# A nanobody against fumarate hydratase subunit beta

The surface this nanobody covers on fumarate hydratase subunit beta, from Methanobacteriales, joins a helix and loop near the start of the target chain, a charged helix further along, and a loop near the end. It mixes acidic, basic and amide side chains with a few leucines.

Target sequence: MKDLNTPITDEDLLNLNIGDQITISGTIYTGRDAALPQLVELIKEKKVPFDLNGSVIMHTAFSNAGIAPTTSSKVEIESTIPYLSENGIKIHIGKGMLSDETIKELDKNNSIFVITPPVAALLTSKVLDKKCVLFESEGMEAMFKLKVERIPGIVAIHNGLRI

Starting nanobody: QVQLQESGGGLVQTGGSLRLSCKASGRTSGIRRMAWSRQAPGKQREFVASILWSEGIAYYSGSVKGRFTVSRDNAKETVYLQMNDLKPEDSAVYYCAAPVRSEVGGRPKLIKYWGRGTQVTVSS

Here is the predicted structure of the unmutated complex.
């Protein structure tokens, strides 16, 4: 098992293979279909108030039940992956199958896709701190900055391959 | 088996240039990407650059972007790292790496191969 800490480095990713079990500690961000397209626009406008390099995004809201990845292949989510990867996002944590084109774009940008056990209680128990940092009007669908310790995952897409 | 051999390292003055080569031999048909990493004494190995074998698309770490260029010659099964405007902090052993697709028991698996490294020393 490989324990990763944010910010994620390109060397961290070079040492991973599909099917590897990992943990992720440090800072991660939440975002789904409401938040991620807006984040892309803020990046284009150079208005993101924090550094995204080496960052991790989990495809989740933060509800009263906590966090759990939701379907990443929803068009509003999946369509953002190439641009986000180009702009410093190294790990996308999500659920489901992504298209062959997204797999190629992840590879081109040296980024990966990670899946997790789909157990909200487990994942939420790893959250040490939560702060809304963007898109507050979206409520539970806002972008939250989370401090996490040992979020479990499996490398699902890397080096042009999928599980 | 894939073997990777780096060459082209040496001593160079600050501001100078070097060109590294990494030749792949053996069962190379499964190579998807070739990468350069480096390790200075007492420091962790760090990513430098990579190139997609078929597409020729390159990616660079922030510390070398604009100064280093990775390229490949598929016919020679070789990747190059052109290093310009060298600085003392670029001094390191430079390693070539390649994840190679393989099949074990019918399942795809990536086997990562590393070269032996080549020393680059940039004098002040």
């Amino acid at each position: 098992m490989k324990d990763l800490n944010t910010p994620i480095t390109d060397e961290d990713l070079l040492n991973l293979n599909i099917g590897d079990q990992i943990t992720i500690s440090g800072t991660i961000y939440t975002g789904r279909d409401a938040a991620l397209p807006q984040l892309v626009e803020l990046i284009k406008e150079k208005k993101v108030p924090f550094d995204l390099n080496g960052s991790v995004i989990m495809h989740t809201a933060f509800s009263n039940a906590g966090i759990a990845p939701t379907t990443s292949s929803k068009v509003e989510i999946e369509s953002t992956i190439p641009y986000l990867s180009e702009n410093g996002i190294k790990i996308h944590i999500g659920k489901g199958m992504l298209s062959d084109e997204t797999i190629k774009e992840l590879d081109k940008n040296n980024s990966i896709f990670v899946i997790t056990p789909p157990v909200a209680a487990l994942l939420t128990s790893k959250v040490l701190d939560k702060k809304c940092v963007l898109f507050e009007s979206e409520g539970m669908e806002a972008m939250f900055k989370l401090k996490v310790e040992r979020i479990p995952g499996i490398v699902a897409i890397h080096n042009g391959l999928r599980i | 088996q894939v073997q990777l051999q780096e060459s082209g390292g040496g001593l160079v003055q600050t501001g100078g240039s070097l060109r590294l080569s990494c030749k792949a031999s053996g069962r190379t048909s499964g190579i998807r990407r070739m990468a350069w990493s480096r390790q200075a004494p007492g420091k962790q190995r760090e990513f430098v650059a990579s190139i997609l074998w078929s597409e020729g698309i390159a990616y660079y770490s922030g510390s070398v972007k604009g100064r280093f260029t990775v390229s490949r010659d598929n016919a020679k099964e070789t990747v190059y790292l052109q290093m310009n405007d060298l600085k003392p902090e670029d001094s390191a052993v430079y390693y070539c790496a390649a994840p190679v697709r393989s099949e074990v028991g019918g399942r795809p698996k990536l086997i990562k191969y590393w070269g032996r490294g080549t020393q680059v020393t940039v004098s002040s």

Numbering runs sequentially along each chain, without an antibody scheme. All structures and shifts in binding here come from computation, and none has been measured. Each trial makes one change to the running best, which at first is the starting nanobody.

## Side chains of CDR2 and CDR3

Trial 1 makes the change Y59F in CDR2. The binder's tyrosine rests against target D10 and N110 and hydrogen-bonds to target K90. The binder is now predicted to bind less readily. F59 yields no reliable placement on the target, but since phenylalanine lacks only the hydroxyl, that polar group probably matters.

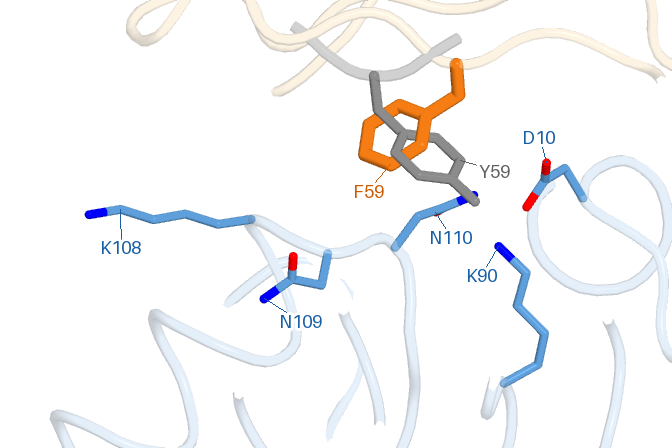
Y59F near target D10, K90 and N110, with the old side chain gray, the new one orange and target residues blue. The close-ups each come from a single predicted structure, whose polar contacts are dashed; some don't hold up in repeat predictions, and the text doesn't count them.

Trial 2 is L110P in CDR3, where the leucine lies against target N159 and L161. With it in place, the binder is expected to underperform the running best. The modelled arrangement is uncertain. Proline has less reach and constrains the backbone, and either could disturb the loop's fit.

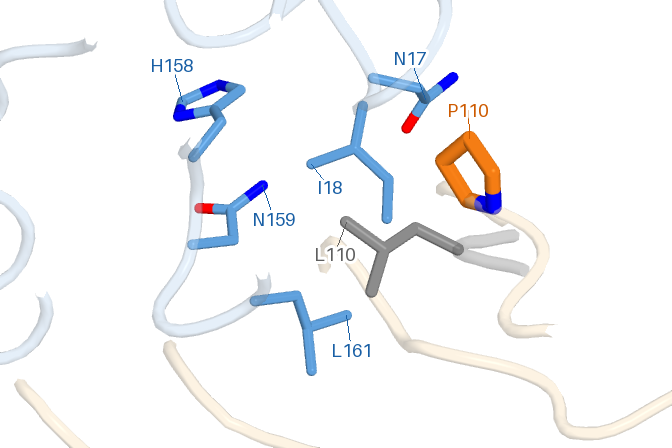
L110P laid onto the earlier design's pose, near target N17, N159 and L161.

Trial 3, L52R, replaces a CDR2 leucine that leans on target K108. Predicted affinity decreases relative to the running best. No dependable pose emerges, though a long, positive side chain plausibly sits badly beside a lysine.

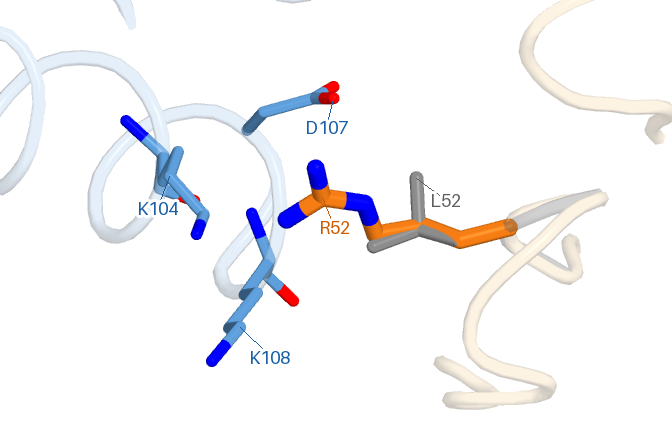
L52R laid onto the earlier design's pose, near target K104, D107 and K108.

Trial 4, Y59R, returns to the tyrosine touching target D10, K90 and N110. The binder is again predicted to bind less readily, and its position is unresolved. Arginine could in principle pair with target D10, but it gives up the ring and brings positive charge toward target K90.

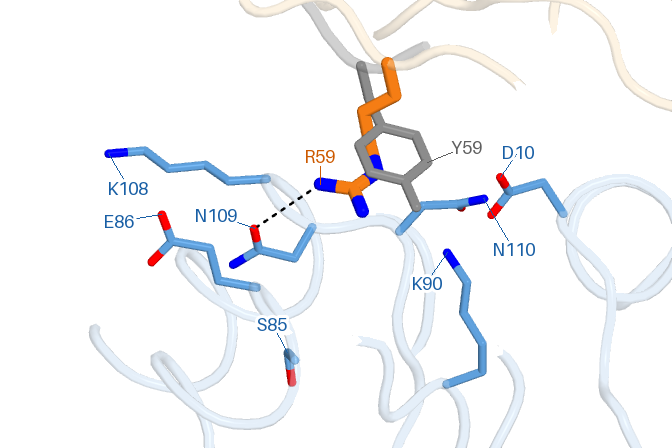
Y59R near target D10, K90 and N110.

## CDR1 beside target D107

Trial 5 is R32N, which removes a CDR1 arginine that forms a salt bridge with target D107. The binder is predicted to outbind the running best by a wide margin, and the change is carried forward.

N32 hydrogen-bonds to target D107 and to the backbone of target N159, and also nestles against N159. Elsewhere, binder R101 gains a salt bridge with D107 and a hydrogen bond to the N159 backbone, while binder Y59 bonds to the backbone of target N109. A compact polar group seems to link these two target segments better than a long arginine does.

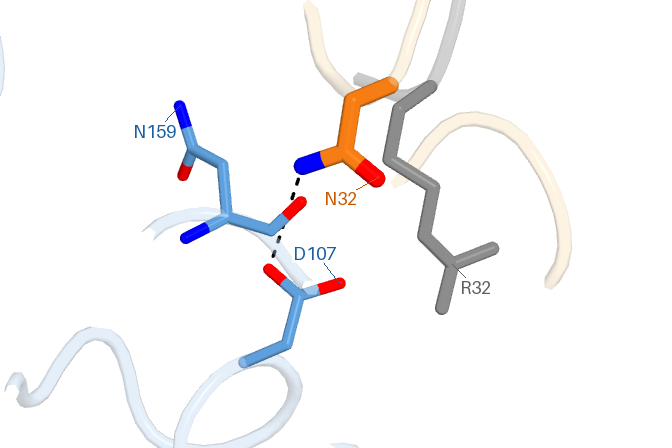
R32N with target D107 and N159.

Trial 6, N32H, replaces that asparagine between target D107 and N159. Computed affinity increases, and this design becomes the running best.

H32 keeps the hydrogen bonds and adds close contact with D107, so its ring may fill the space more fully. The neighbors shift too: binder Y59 bonds to target D10 and K90 in place of N109, and binder K112 bonds to target N17. Binder R101 loses its salt bridge, and binder L110 loses contact with target H158.

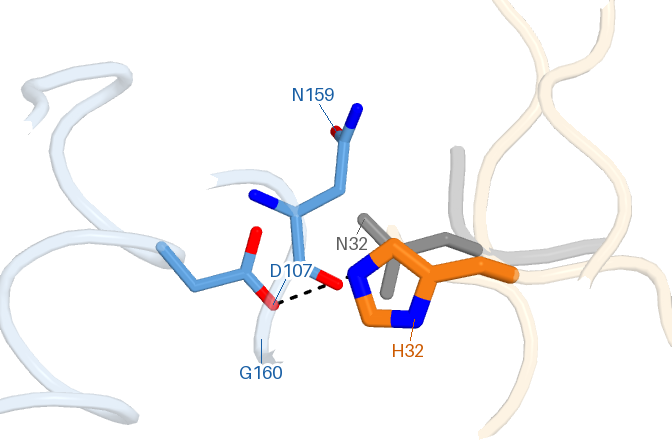
N32H with target D107, N159 and G160.

## CDR3 near target N159 and L161

Trial 7 is P99L, at a proline that by now only grazes target N159. The binder is predicted to bind far more readily, making this the running best.

L99 settles against target L14, and burying leucine against leucine probably explains much of the gain. Binder L52 also reaches target D107, and binder K112 bonds to target N15. The gain comes even though binder A35 leaves L14, binder H32 sits less snugly against D107, and binder R45 loses its salt bridge with target E11.

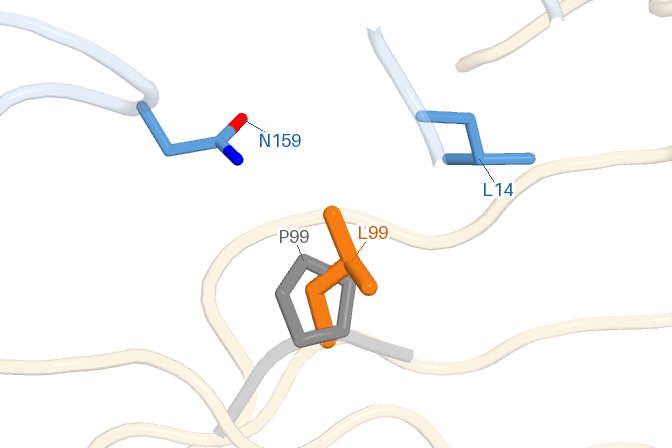
P99L with target L14 and N159.

Trial 8, P108L, alters a proline that just brushes target I18 and L161. The binder is expected to match the running best, so the proline stays. L108 makes firmer contact with L161, but that extra nonpolar contact apparently counts for little here.

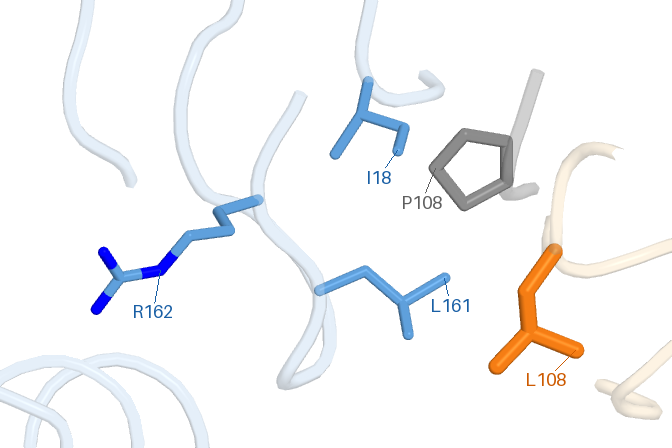
P108L with target I18, L161 and R162.

## CDR2 facing target D107 to N110

Trial 9 is L52N, at the leucine now lying across target D107 and K108. Predicted affinity is maintained, and the running best stands. N52 hardly reaches D107. Binder H32 and R33 each lose a hydrogen bond to D107, and H32 shifts its packing from target N159 to L161, while binder A35 regains target L14. These shifts may offset one another, and the leucine itself seems dispensable.

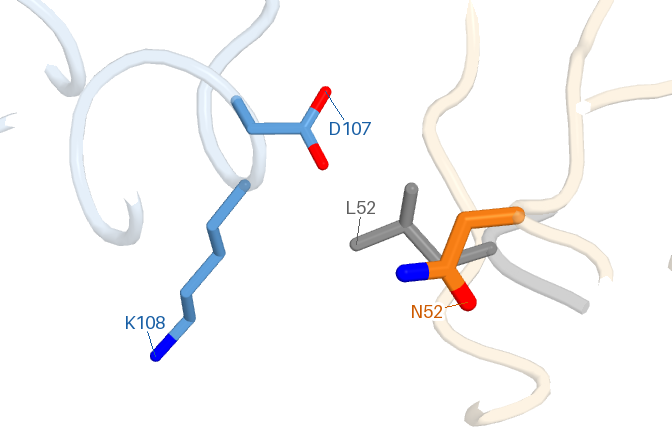
L52N with target D107 and K108.

Trial 10, L52W, puts tryptophan in place of the same leucine over target D107 and K108. The binder is predicted to bind less readily. W52 touches target K104, D107 and K108 and hydrogen-bonds to D107, yet binder I57 loses K108 and binder R33 loses its bond to target N159. The bulky ring probably displaces its neighbors, so size may have counted against arginine here too.

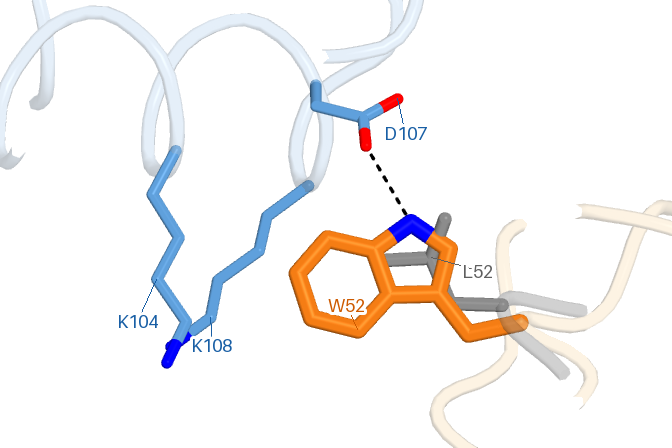
L52W with target K104, D107 and K108.

Trial 11 is Y59S. The tyrosine now hydrogen-bonds to target D10 and K90 and rests against target D10, N109 and N110. With serine in place, the binder is expected to underperform the running best. S59 makes only faint contact with N110. Taken with phenylalanine and arginine, this suggests that the site needs both the ring and the hydroxyl it holds out.

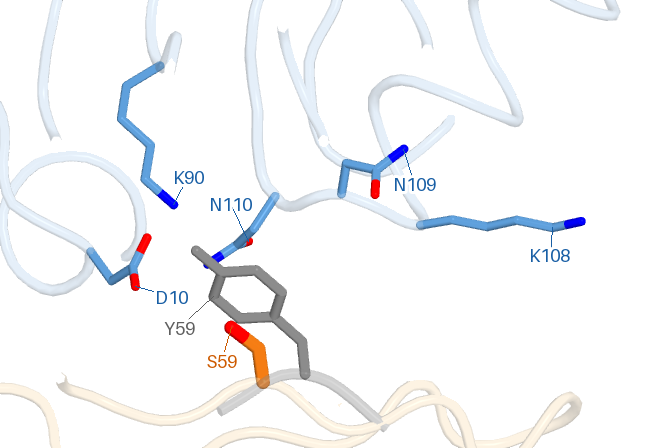
Y59S with target D10, K90, N109 and N110.

## Polar and nonpolar contacts in CDR1 and CDR3

Trial 12, R33Q, replaces a CDR1 arginine that forms a salt bridge with target D107 and hydrogen-bonds to its backbone and to target N159. Predicted affinity decreases sharply. The complex cannot be modelled with confidence, but glutamine is shorter and neutral, so loss of the salt bridge is a likely cause.

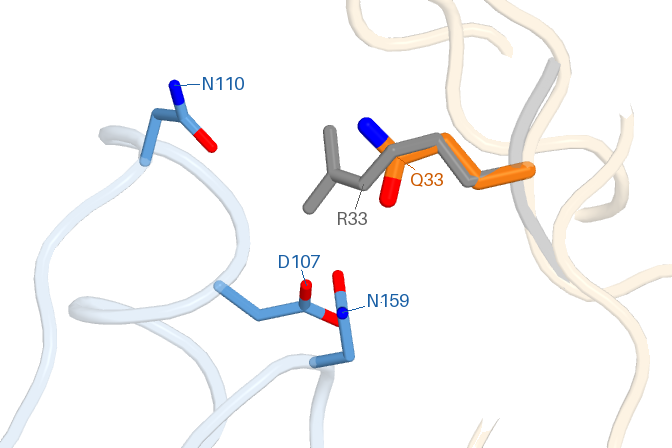
R33Q laid onto the earlier design's pose, near target D107, N110 and N159.

Trial 13 is L110F. The leucine contacts target N159 and L161, and its backbone hydrogen-bonds to target N17. The binder is predicted to bind as before, and the leucine is retained. F110 preserves all these contacts, and binder A35 regains target L14. Unlike proline, phenylalanine offers nonpolar reach on an ordinary backbone, which may be all this position needs.

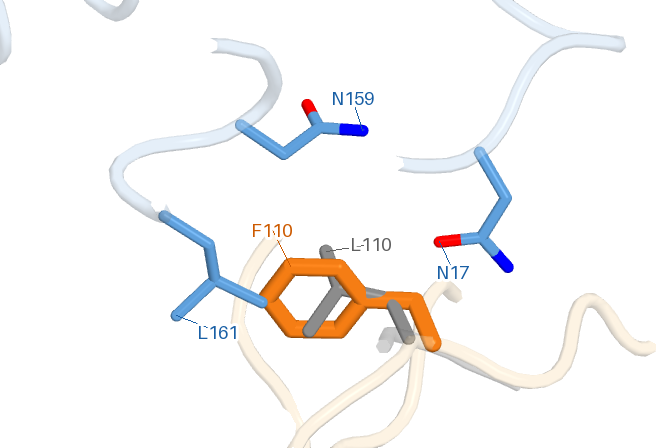
L110F with target N17, N159 and L161.

Trial 14, P108T, revisits the proline that skims target I18 and L161. The binder is expected to match the running best, and the change is not kept. T108 meets L161, as leucine did. Such different side chains faring alike suggests a permissive position.

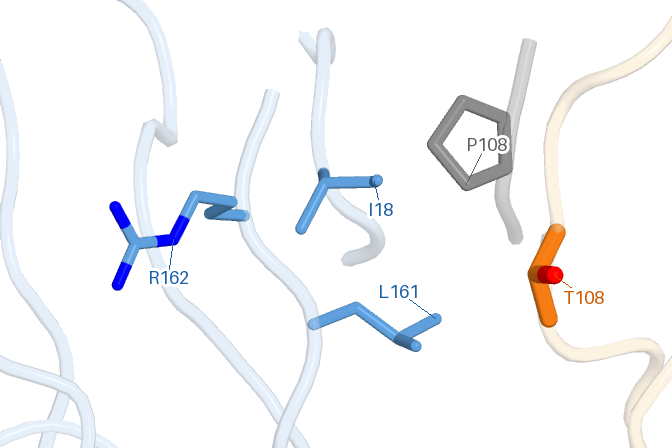
P108T with target I18, L161 and R162.

Trial 15 is K109Q, at a CDR3 lysine resting against target N17. Computed affinity is maintained, so the lysine stays. Q109 leaves N17 and only lightly meets target L161, implying that neither the charge nor the old contact contributes much.

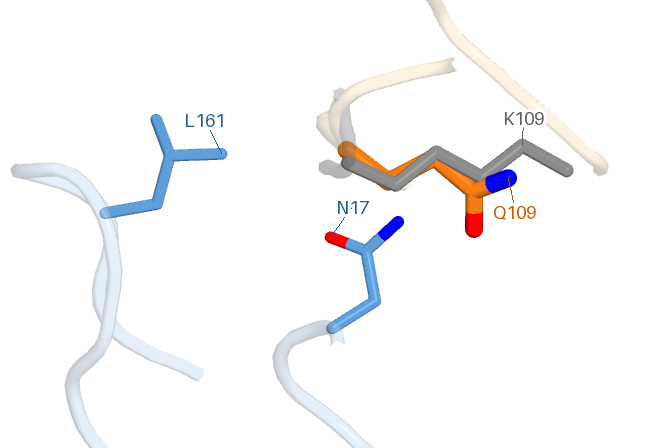
K109Q with target N17 and L161.

Trial 16, R33K, again replaces the arginine bonded to target D107 and N159. The binder is predicted to bind as before, leaving the running best unchanged. K33 loses the hydrogen bond to the D107 backbone but keeps the salt bridge and the bond to N159. Set beside glutamine, this points to positive charge on a long side chain as the important feature.

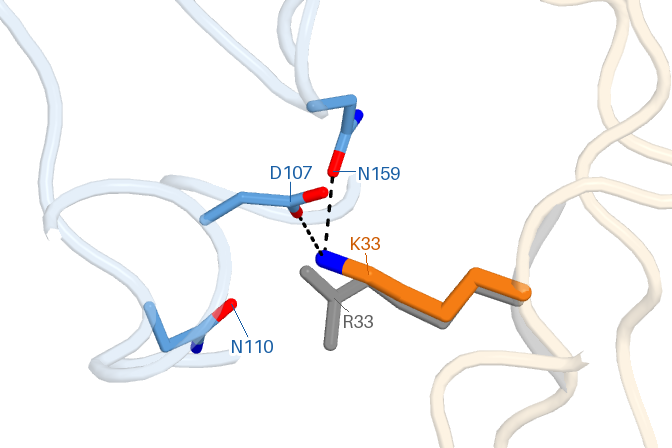
R33K with target D107, N110 and N159.

## What this surface asks of a binder

The best design overall comes from trial 7. It carries R32H and P99L and is predicted to bind far better than the starting nanobody, with a confidently modelled interface.

Final nanobody: QVQLQESGGGLVQTGGSLRLSCKASGRTSGIHRMAWSRQAPGKQREFVASILWSEGIAYYSGSVKGRFTVSRDNAKETVYLQMNDLKPEDSAVYYCAALVRSEVGGRPKLIKYWGRGTQVTVSS

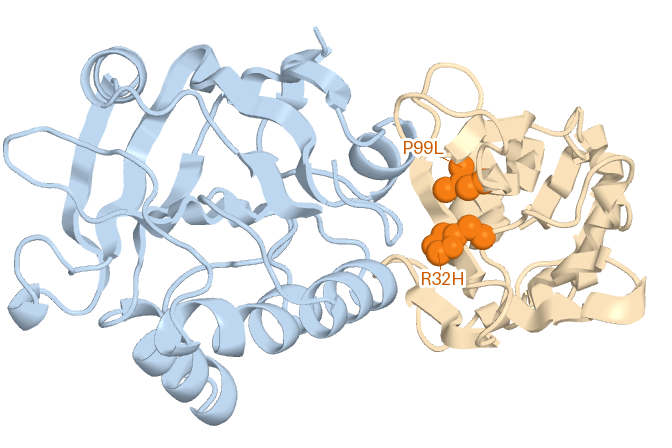
The whole final complex, with the target pale blue, the binder pale orange and the side chains that differ from the start as orange spheres.

The predictions favor an interface carried by binder positions 32, 33, 59 and 99. Position 32 does best with a compact, hydrogen-bonding side chain linking target D107 and N159, histidine ahead of asparagine. Position 33 wants arginine or lysine for target D107. Position 59 wants tyrosine to reach target D10 and K90, and position 99 prefers leucine to proline, against target L14.

Binder position 110 accepts leucine or phenylalanine, position 52 accepts leucine or asparagine, and positions 108 and 109 tolerate the changes tried. The framework contacts with target D10, E11 and L14, made by binder S37, R45, F47 and W114, remain untested.

The predictions argue against removing the charge at binder position 33, replacing the tyrosine at 59, placing arginine or tryptophan at 52, or putting proline at 110. An added contact is worth judging together with what its neighbors lose.